Mutations at the interface of a nanobody with a DUF736 domain protein

The starting design was a 114-residue nanobody (VHH) that sat against strands and adjoining loops of a DUF736 domain-containing protein from Sphingomonadaceae, using all three CDRs and part of its framework. All structures were computed, and every effect described reflects a model's assessment of the interface rather than a measurement.

Target sequence: MPAIGYVTRDENGTFKGQLKTLSIRAEIAIVPNSRKANDVQPDYRVLAGDVEIGAGWMRRSEASGRDYVSLSLAAPEFGPRRLYANLGRAAGQDENVFAVLWNPAD

Starting nanobody: DVQLQESGGGLVQAGGSLRLSCAASGSVKSFLSMGWWRQAPGKEREFVARIITGGSTDLADSVKGRFTISIDSAENTLALQMNRLKPEDTAVYYCFAFGGTSYWGQGTQVTVSS

Structure prediction before any mutation:
């Protein structure tokens, strides 16, 4: 999966960084949803400045029990389809640095 | 490098309460999430509860309304408050933490007698 950005997590659980693709350069924040009331609501909100551009979920593989963070992004700049990505740790980097890994097969 | 240690398990009568704690070798805030799984004899390990740092909690349907998960920043521990315990809650309870990679504790036994 190619990286389309990098974000750094702070001690409050917020990830901040940038999306960088051939056509997109955006500062983003991935903010924990402390007001989540049910399983349908997302675990994270994704913001570009004041604009909410997506959501995230802490997902769990049923087979392995392993957690991962999945993102769904939608804005006119991404075209008519939602952009799906996962957060992954970069090898050899600070534990707080995460890659935004594009998942075109979602 | 990450070490998780559960405590607070034991024997309790049905209807009773127990509080489990999980100590981590690093700051509990350094993880994206922490939580609890359990495994009864002869059964698959099952999800119990999870808390997302800065975010919300998620609980298995079988424990909603009875169990509460929280992080105690002052004690640097993850806690699971278990109320109105049933014999079906008998299991080894495992602490887990996720920080891009998943980490597991060694487990603590909870036994609920009728």
């Amino acid at each position: 999966m190619p990286a389309i950005g990098y974000v750094t997590r702070d001690e409050n659980g917020t990830f901040k960084g940038q999306l960088k693709t051939l056509s997109i350069r955006a500062e983003i924040a991935i903010v924990p949803n402390s007001r989540k009331a049910n399983d349908v609501q997302p675990d994270y909100r994704v913001l570009a400045g004041d604009v909410e551009i997506g959501a995230g979920w802490m997902r769990r593989s049923e087979a392995s029990g392993r957690d991962y963070v999945s993102l769904s992004l939608a804005a006119p700049e991404f075209g008519p389809r939602r952009l799906y990505a996962n957060l992954g740790r970069a090898a050899g980097q600070d534990e707080n640095v995460f890659a935004v890994l594009w998942n075109p097969a979602d | 490098d990450v070490q998780l240690q559960e405590s607070g398990g034991g024997l309790v009568q049905a209807g009773g309460s127990l509080r489990l704690s999980c100590a981590a070798s690093g700051s509990v805030k350094s993880f994206l999430s922490m939580g609890w799984w359990r495994q009864a004899p002869g059964k698959e390990r099952e999800f119990v509860a999870r808390i997302i740092t800065g975010g919300s909690t998620d609980l298995a349907d079988s424990v909603k309304g009875r169990f509460t998960i929280s992080i105690d920043s002052a004690e640097n521990t993850l806690a699971l408050q278990m109320n109105r315990l049933k014999p079906e809650d008998t299991a080894v309870y495992y602490c887990f933490a996720f920080g891009g990679t998943s980490y597991w504790g060694q487990g603590t036994q909870v036994t609920v007698s009728s």

Numbering is sequential along each chain and follows no antibody scheme. In CDR1, the backbones of Lys29, Ser30 and Phe31 hydrogen-bonded to target Arg9, while Leu32 lay against target Arg9, Phe15, Met58 and Phe98. In CDR2, Arg50 met target Met58, and Ile52 met target Asp43 and Tyr44. In CDR3, the binder's own Phe98 rested on target Met58, Asp67 and Tyr68. Each variant was made from, and compared with, the best design so far, called the working design.

The CDR2 variant R50N/I52H came out behind in the prediction. It shortened the side chain lying on target Met58 and put a polar ring where isoleucine had met target Asp43 and Tyr44. Packing may have suffered at either site, but the model could not place the variant reliably.

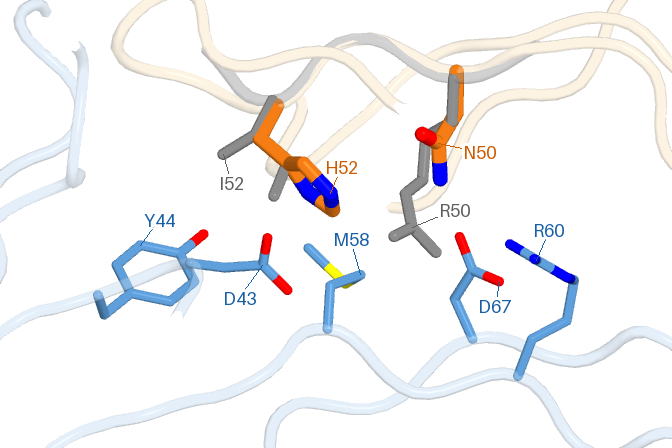
R50N/I52H is overlaid on the earlier pose near target Asp43, Tyr44 and Met58, with old side chains gray, new ones orange and target residues blue. Throughout, dashed lines are the polar contacts of just the one model drawn; the discussion ignores those that don't recur across predictions.

Predicted affinity was lower for S33V/F98L. Binder Ser33 had only grazed target Met58 and Asp67, whereas binder Phe98 had packed against both and against target Tyr68. Loss of the broad aromatic face is a plausible cause, although neither mutation was tested alone and the new pose was uncertain.

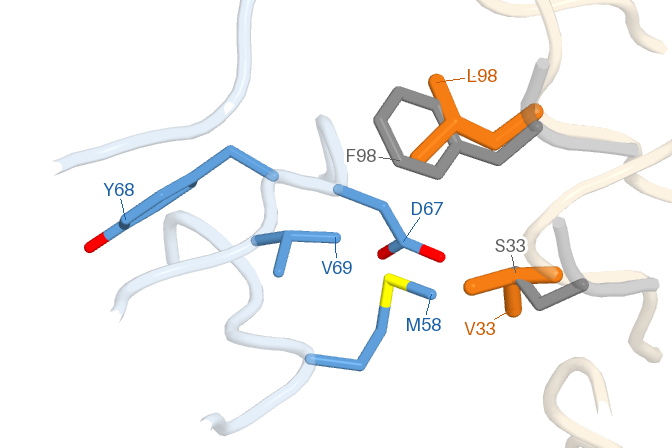
S33V/F98L is overlaid on the earlier pose near target Met58, Asp67 and Tyr68.

With R50M/F96A, the modelled interface deteriorated. Methionine kept a long chain at the position facing target Met58 but dropped the charge, and alanine removed a CDR3 ring that had brushed target Asp67. No dependable pose emerged to show which loss mattered.

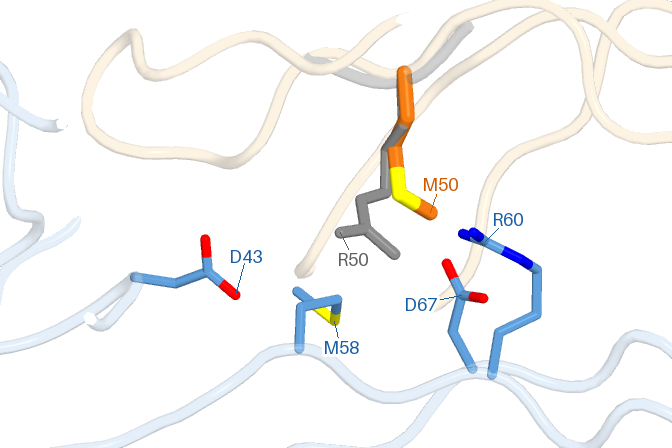
R50M is overlaid on the earlier pose near target Met58, Arg60 and Asp67.

The single mutation L32E was expected to give a weaker binder, and its placement was unresolved. Glutamate might in principle pair with target Arg9, but leucine had also touched target Phe15, Met58 and Phe98. Burying a carboxylate among those nonpolar groups would probably be costly.

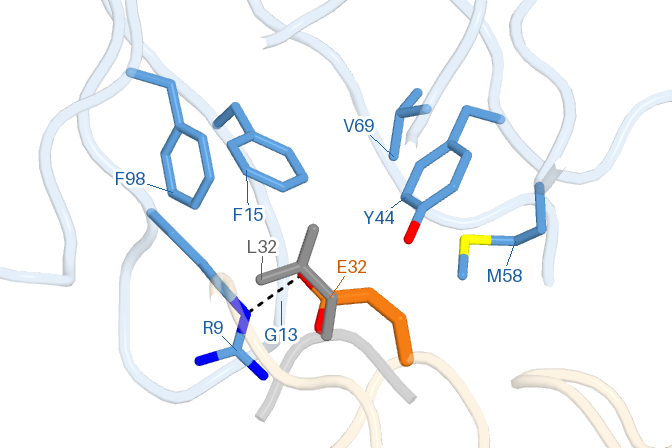
L32E is shown with target Arg9, Phe15, Met58 and Phe98.

S30Q/F31H fell behind the working design in the prediction. Both original residues had bonded to target Arg9 through their backbones, which glutamine and histidine could also do. Without a reliable new pose, the contacts did not explain the result.

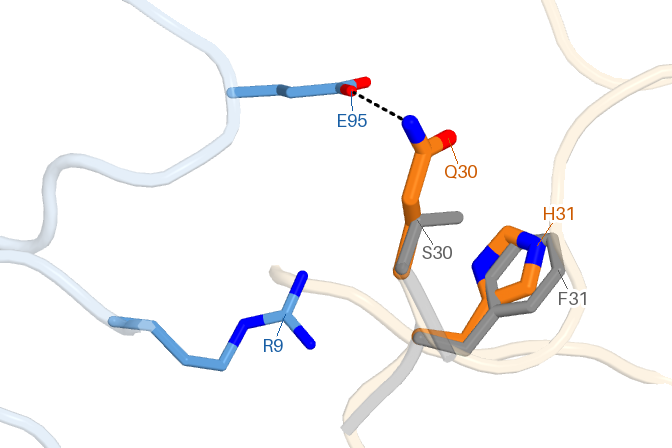
S30Q/F31H is shown with target Arg9 and Glu95.

For K29Y/G55D, predicted affinity dropped and the binding geometry was uncertain. Binder Lys29 had made a backbone bond to target Arg9, and binder Gly55 had skimmed target Pro32, Asn33 and Ser34. The pair made the binder more negative and replaced a flexible glycine, either of which could have contributed.

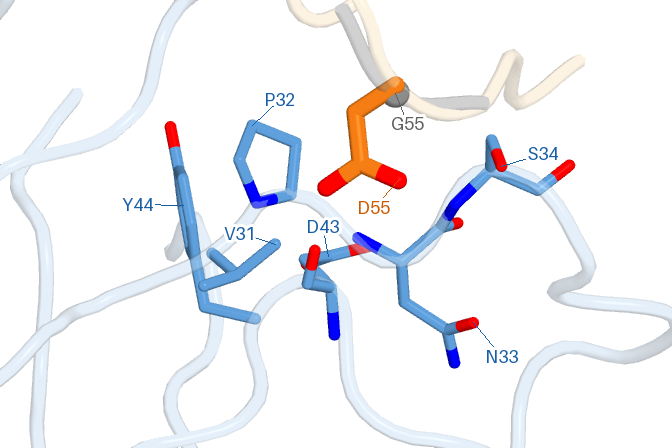
G55D is overlaid on the earlier pose near target Pro32, Asn33 and Ser34.

The modelled interface also deteriorated with S33L/G55L. Two small binder residues, one lightly touching target Met58 and Asp67 and the other near target Pro32, became leucines. There may have been too little room, though the model gave no trustworthy arrangement to confirm this.

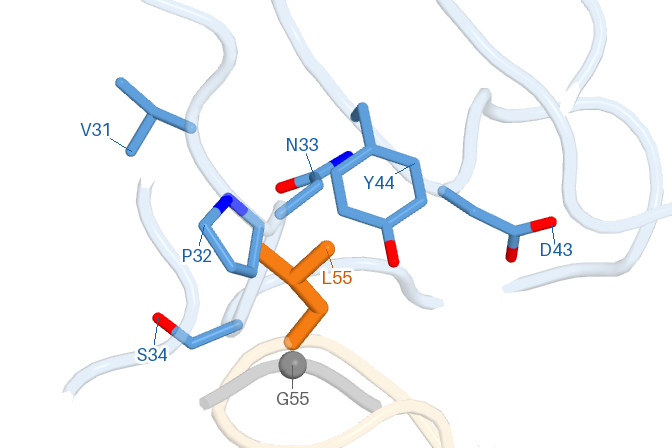
G55L is overlaid on the earlier pose near target Pro32, Asn33 and Ser34.

G99L, in CDR3, lowered predicted affinity. The glycine backbone had hydrogen-bonded to target Arg89, and the leucine variant could not be positioned with confidence. In this sequence background, the added side chain may have disturbed how the loop sat.

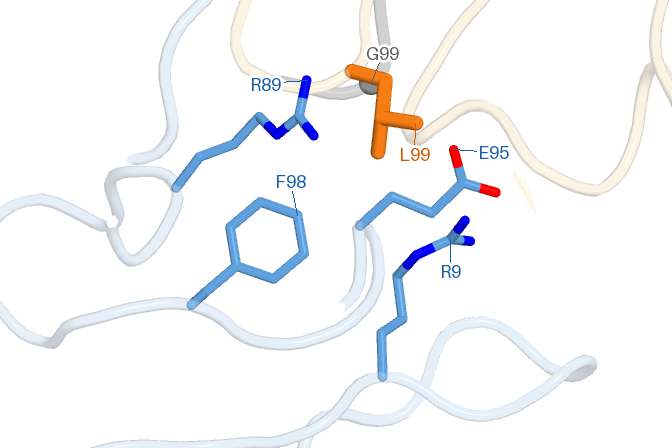
G99L is shown with target Arg9, Arg89 and Glu95.

L32K was expected to be a weaker binder and yielded no settled pose. Lysine would bring a positive charge beside target Arg9 and into the patch formed by target Phe15, Met58 and Phe98. Taken with the glutamate result, this suggested that the site disfavored charge of either sign.

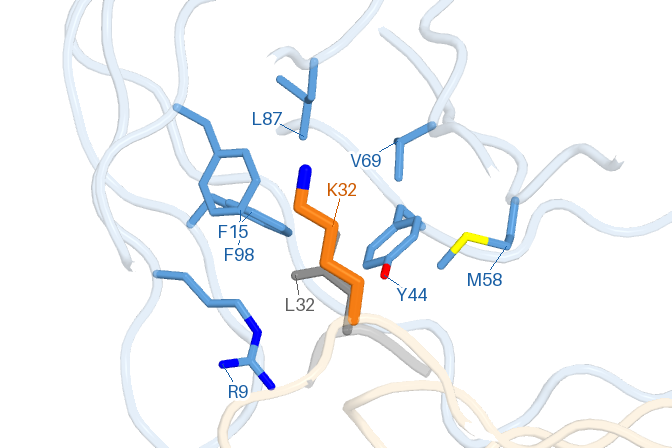
L32K is overlaid on the earlier pose near target Arg9, Phe15 and Phe98.

The prediction put S30L/G54Y behind the working design. Binder Ser30 had bonded to target Arg9 through its backbone, and binder Gly54 had made only glancing contact with target Asn12, Pro32 and Ser34. Tyrosine may have crowded CDR2, but the pose was unclear and the two effects could not be separated.

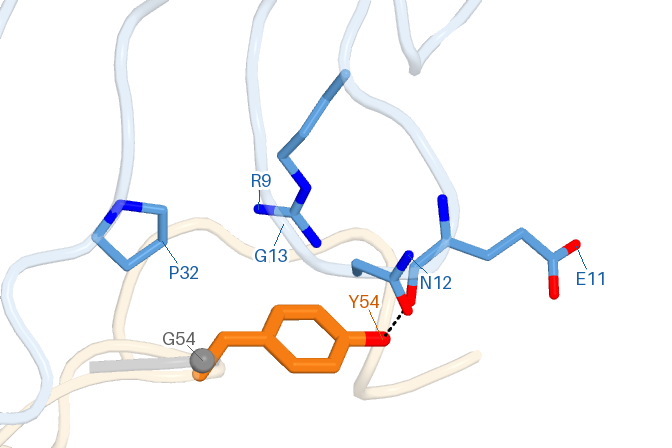
G54Y is shown with target Asn12, Gly13 and Pro32.

Predicted affinity fell with L32F, for which no reliable complex was obtained. Phenylalanine preserved the nonpolar character that leucine had presented to target Phe15, Met58 and Phe98. The patch therefore seemed sensitive to size and shape as well as charge.

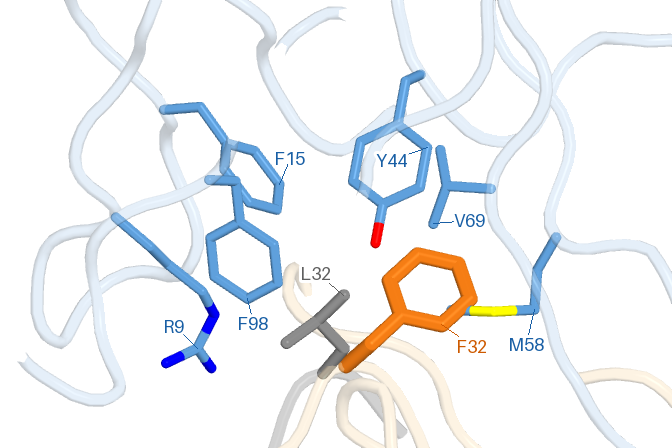
L32F is overlaid on the earlier pose near target Phe15, Met58 and Phe98.

R50I made the modelled interface deteriorate and left the pose in doubt. Isoleucine lacks both the reach and the charge of the arginine that had lain along target Met58, and either could have mattered. The starting sequence remained the working design.

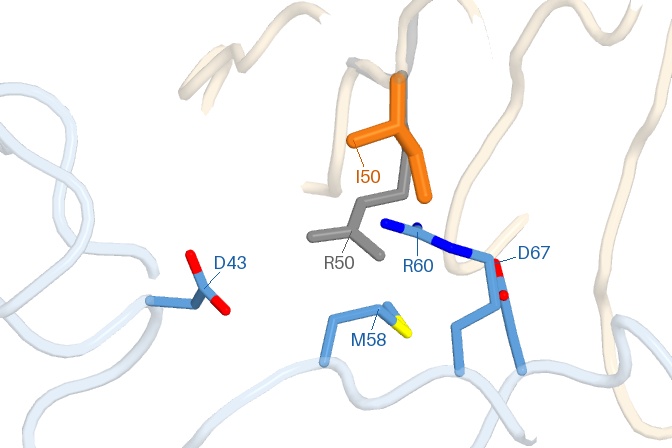
R50I is overlaid on the earlier pose near target Met58, Arg60 and Asp67.

S30Y raised predicted affinity and was carried forward. Tyrosine kept the backbone bond to target Arg9 and added packing against target Asp10 and Glu11, so its ring apparently covered surface beyond serine's reach. Elsewhere, binder Val28 met target Glu95 and binder Thr101 hydrogen-bonded to target Arg89, while binder Lys29 lost its backbone bond to target Arg9.

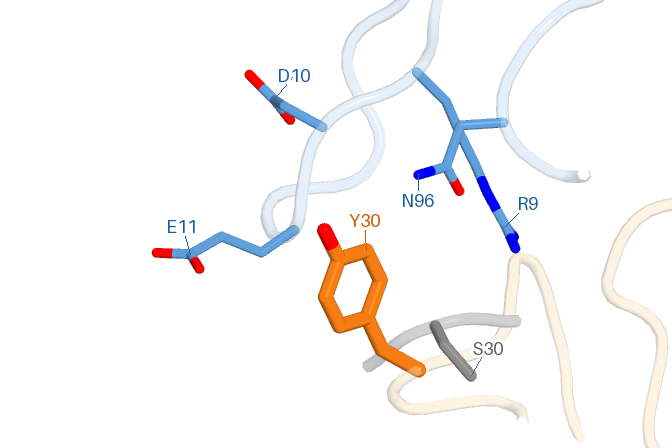
S30Y is shown with target Arg9, Asp10 and Glu11.

G54V/T101W came out behind this new working design in the prediction. Valine packed against target Pro32, which glycine had scarcely reached, and tryptophan replaced the hydrogen bond to target Arg89 with packing. Binder Lys29 regained its bond, and binder Ser33 and Phe96 settled against target Met58 and Asp67, respectively. However, binder Val28 parted from target Glu95 and binder Ile52 from target Asp43. This mixed exchange pointed to no single cause.

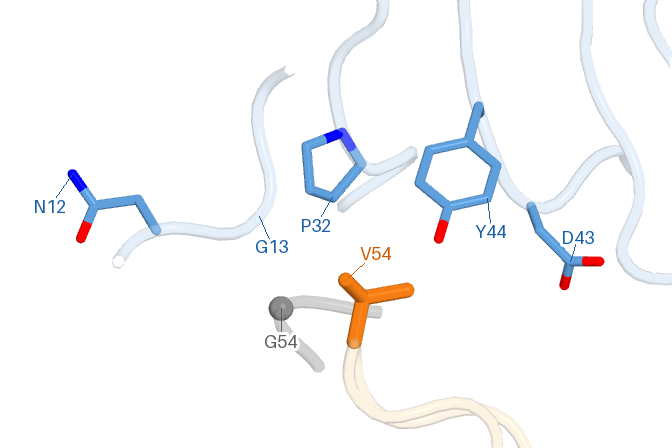
G54V is shown with target Asn12, Gly13 and Pro32.

Y30L/I52F was expected to be a much weaker binder, and the model no longer found a convincing pose. The variant removed the ring lying on target Asp10 and Glu11 and enlarged the side chain against target Asp43. Lost CDR1 packing and crowding at CDR2 may both have played a part.

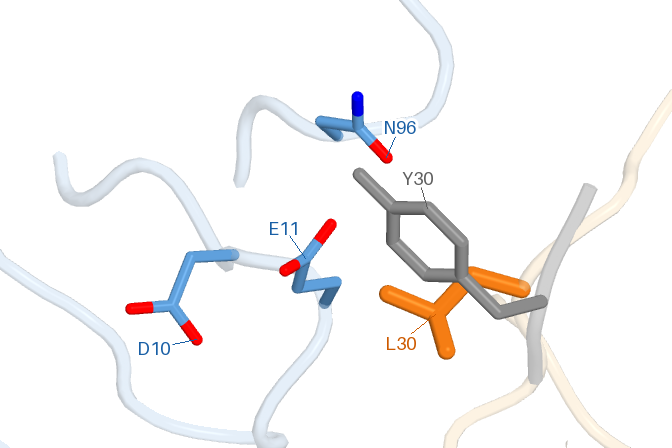
Y30L is overlaid on the earlier pose near target Asp10, Glu11 and Asn96.

The modelled interface improved with S56T/T101E, and both mutations entered the working design. Binder Thr56, with its extra methyl group, kept serine's contact with target Lys36 and also reached target Ser34. Binder Glu101 replaced threonine's hydrogen bond to target Arg89 with packing and a salt bridge. Both changes looked chemically favorable, but their separate contributions were unknown.

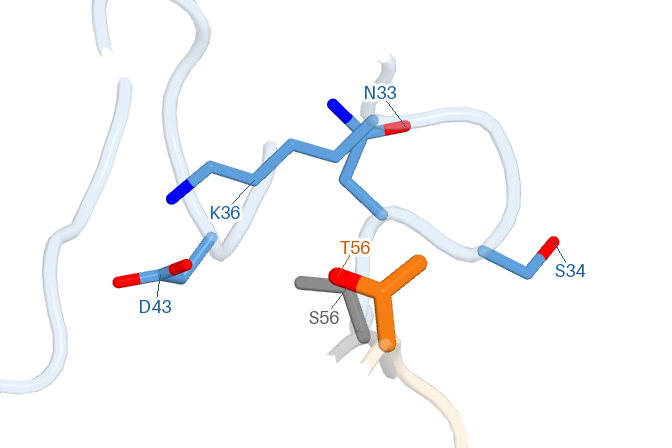
S56T is shown with target Ser34 and Lys36.

Predicted affinity was far higher with F31W/G99L, which became the working design. Binder Phe31 had only brushed target Arg9, and tryptophan made no consistent target contact. Binder Gly99 had by now been just grazing target Arg9, Glu95 and Phe98, whereas Leu99 formed a backbone hydrogen bond to that arginine. Binder Lys29 gained packing and a salt bridge with target Glu11, and binder Tyr30 gained packing on target Arg9.

These gains suggested that the new side chains acted indirectly, perhaps by shaping CDR1 and CDR3. Because G99L alone had lowered predicted affinity in the starting design, any benefit from it presumably depended on binder Trp31 or the mutations already retained.

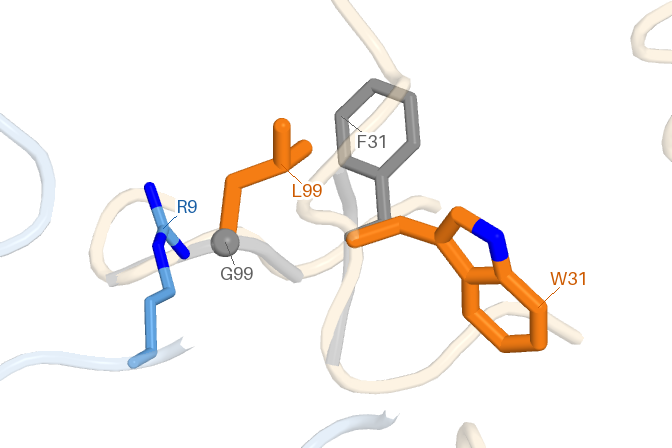
F31W/G99L is shown with target Arg9.

With F98M, the modelled interface deteriorated sharply. The binder's phenylalanine had spanned target Met58, Asp67 and Tyr68, but methionine held only the aspartate. Binder Trp37 also lost contact with target Glu62. New hydrogen bonds from binder Tyr103 and the binder's Glu101 backbone to target Glu95 did not compensate, suggesting that this surface needed a broad, rigid ring.

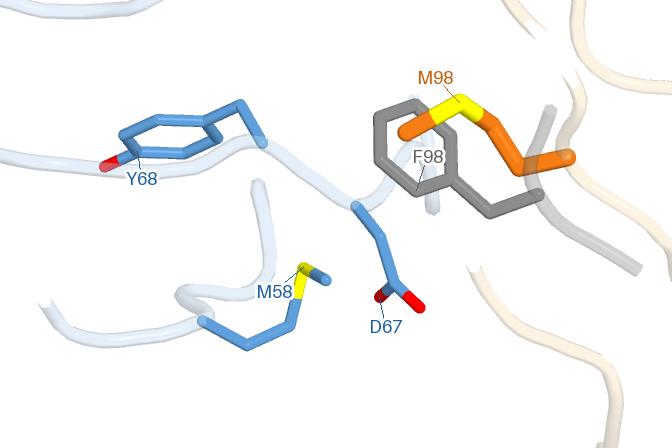
F98M is shown with target Met58, Asp67 and Tyr68.

The reversion Y30S came out far behind in the prediction. Serine retained the backbone bond to target Arg9 but gave up packing on target Arg9, Asp10, Glu11 and Asn96. Binder Lys29 lost its packing and salt bridge with target Glu11, and binder Trp37 left target Glu62, although binder Leu99 gained contact with target Glu95. The tyrosine thus appeared both to cover the target and to help position its neighbor.

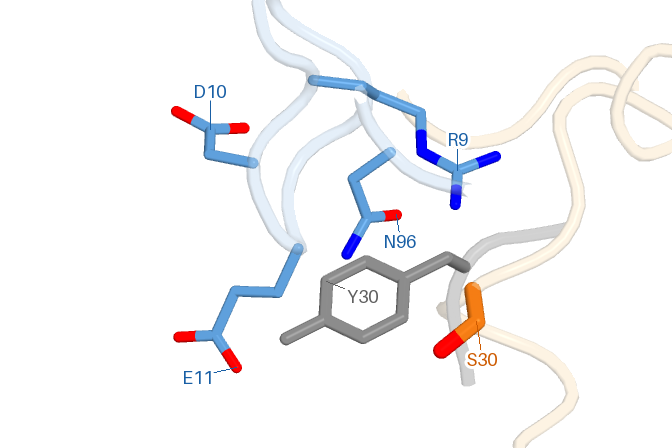
Y30S is shown with target Arg9, Asp10, Glu11 and Asn96.

The best design overall carried S30Y/F31W/S56T/G99L/T101E. Its interface was modelled with confidence, and it was expected to be a far stronger binder than the starting nanobody.

Final nanobody: DVQLQESGGGLVQAGGSLRLSCAASGSVKYWLSMGWWRQAPGKEREFVARIITGGTTDLADSVKGRFTISIDSAENTLALQMNRLKPEDTAVYYCFAFLGESYWGQGTQVTVSS

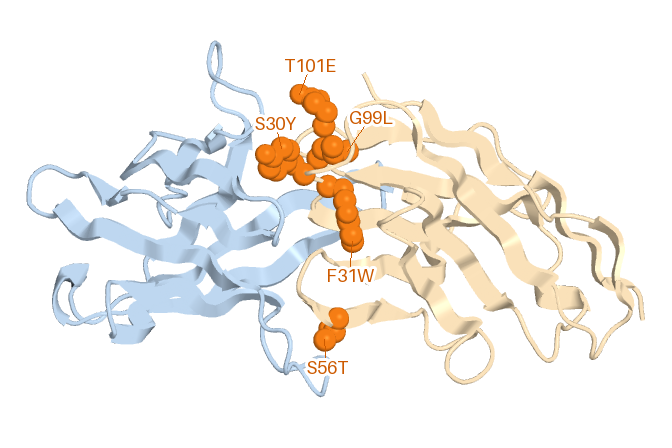
The final complex is shown with the target pale blue, the binder pale orange and side chains that differ from the start as orange spheres.

Against this target, the predictions favored an interface carried by three binder side chains: tyrosine at 30 across target Arg9, Asp10, Glu11 and Asn96; leucine at 32 against target Arg9, Phe15 and Phe98; and phenylalanine at 98 over target Met58, Asp67 and Tyr68. They also favored keeping binder Arg50, which in the final model formed a salt bridge with target Asp67 and hydrogen-bonded to the backbone of target Met58. Around this core, binder Lys29 paired with target Glu11, and the backbones of binder Tyr30 and Leu99 held target Arg9.

In the binder, Trp31 with Leu99 and Thr56 with Glu101 were favored only as pairs, and the Glu101 salt bridge was not among the final model's contacts. The predictions disfavored charge or a bulky ring at binder position 32, removal of the rings at 30 and 98, and replacement of Arg50. Variants that replaced binder Ile52, Gly54 or Gly55 also fell behind, but always alongside a second mutation, so the case for preserving those residues was less certain.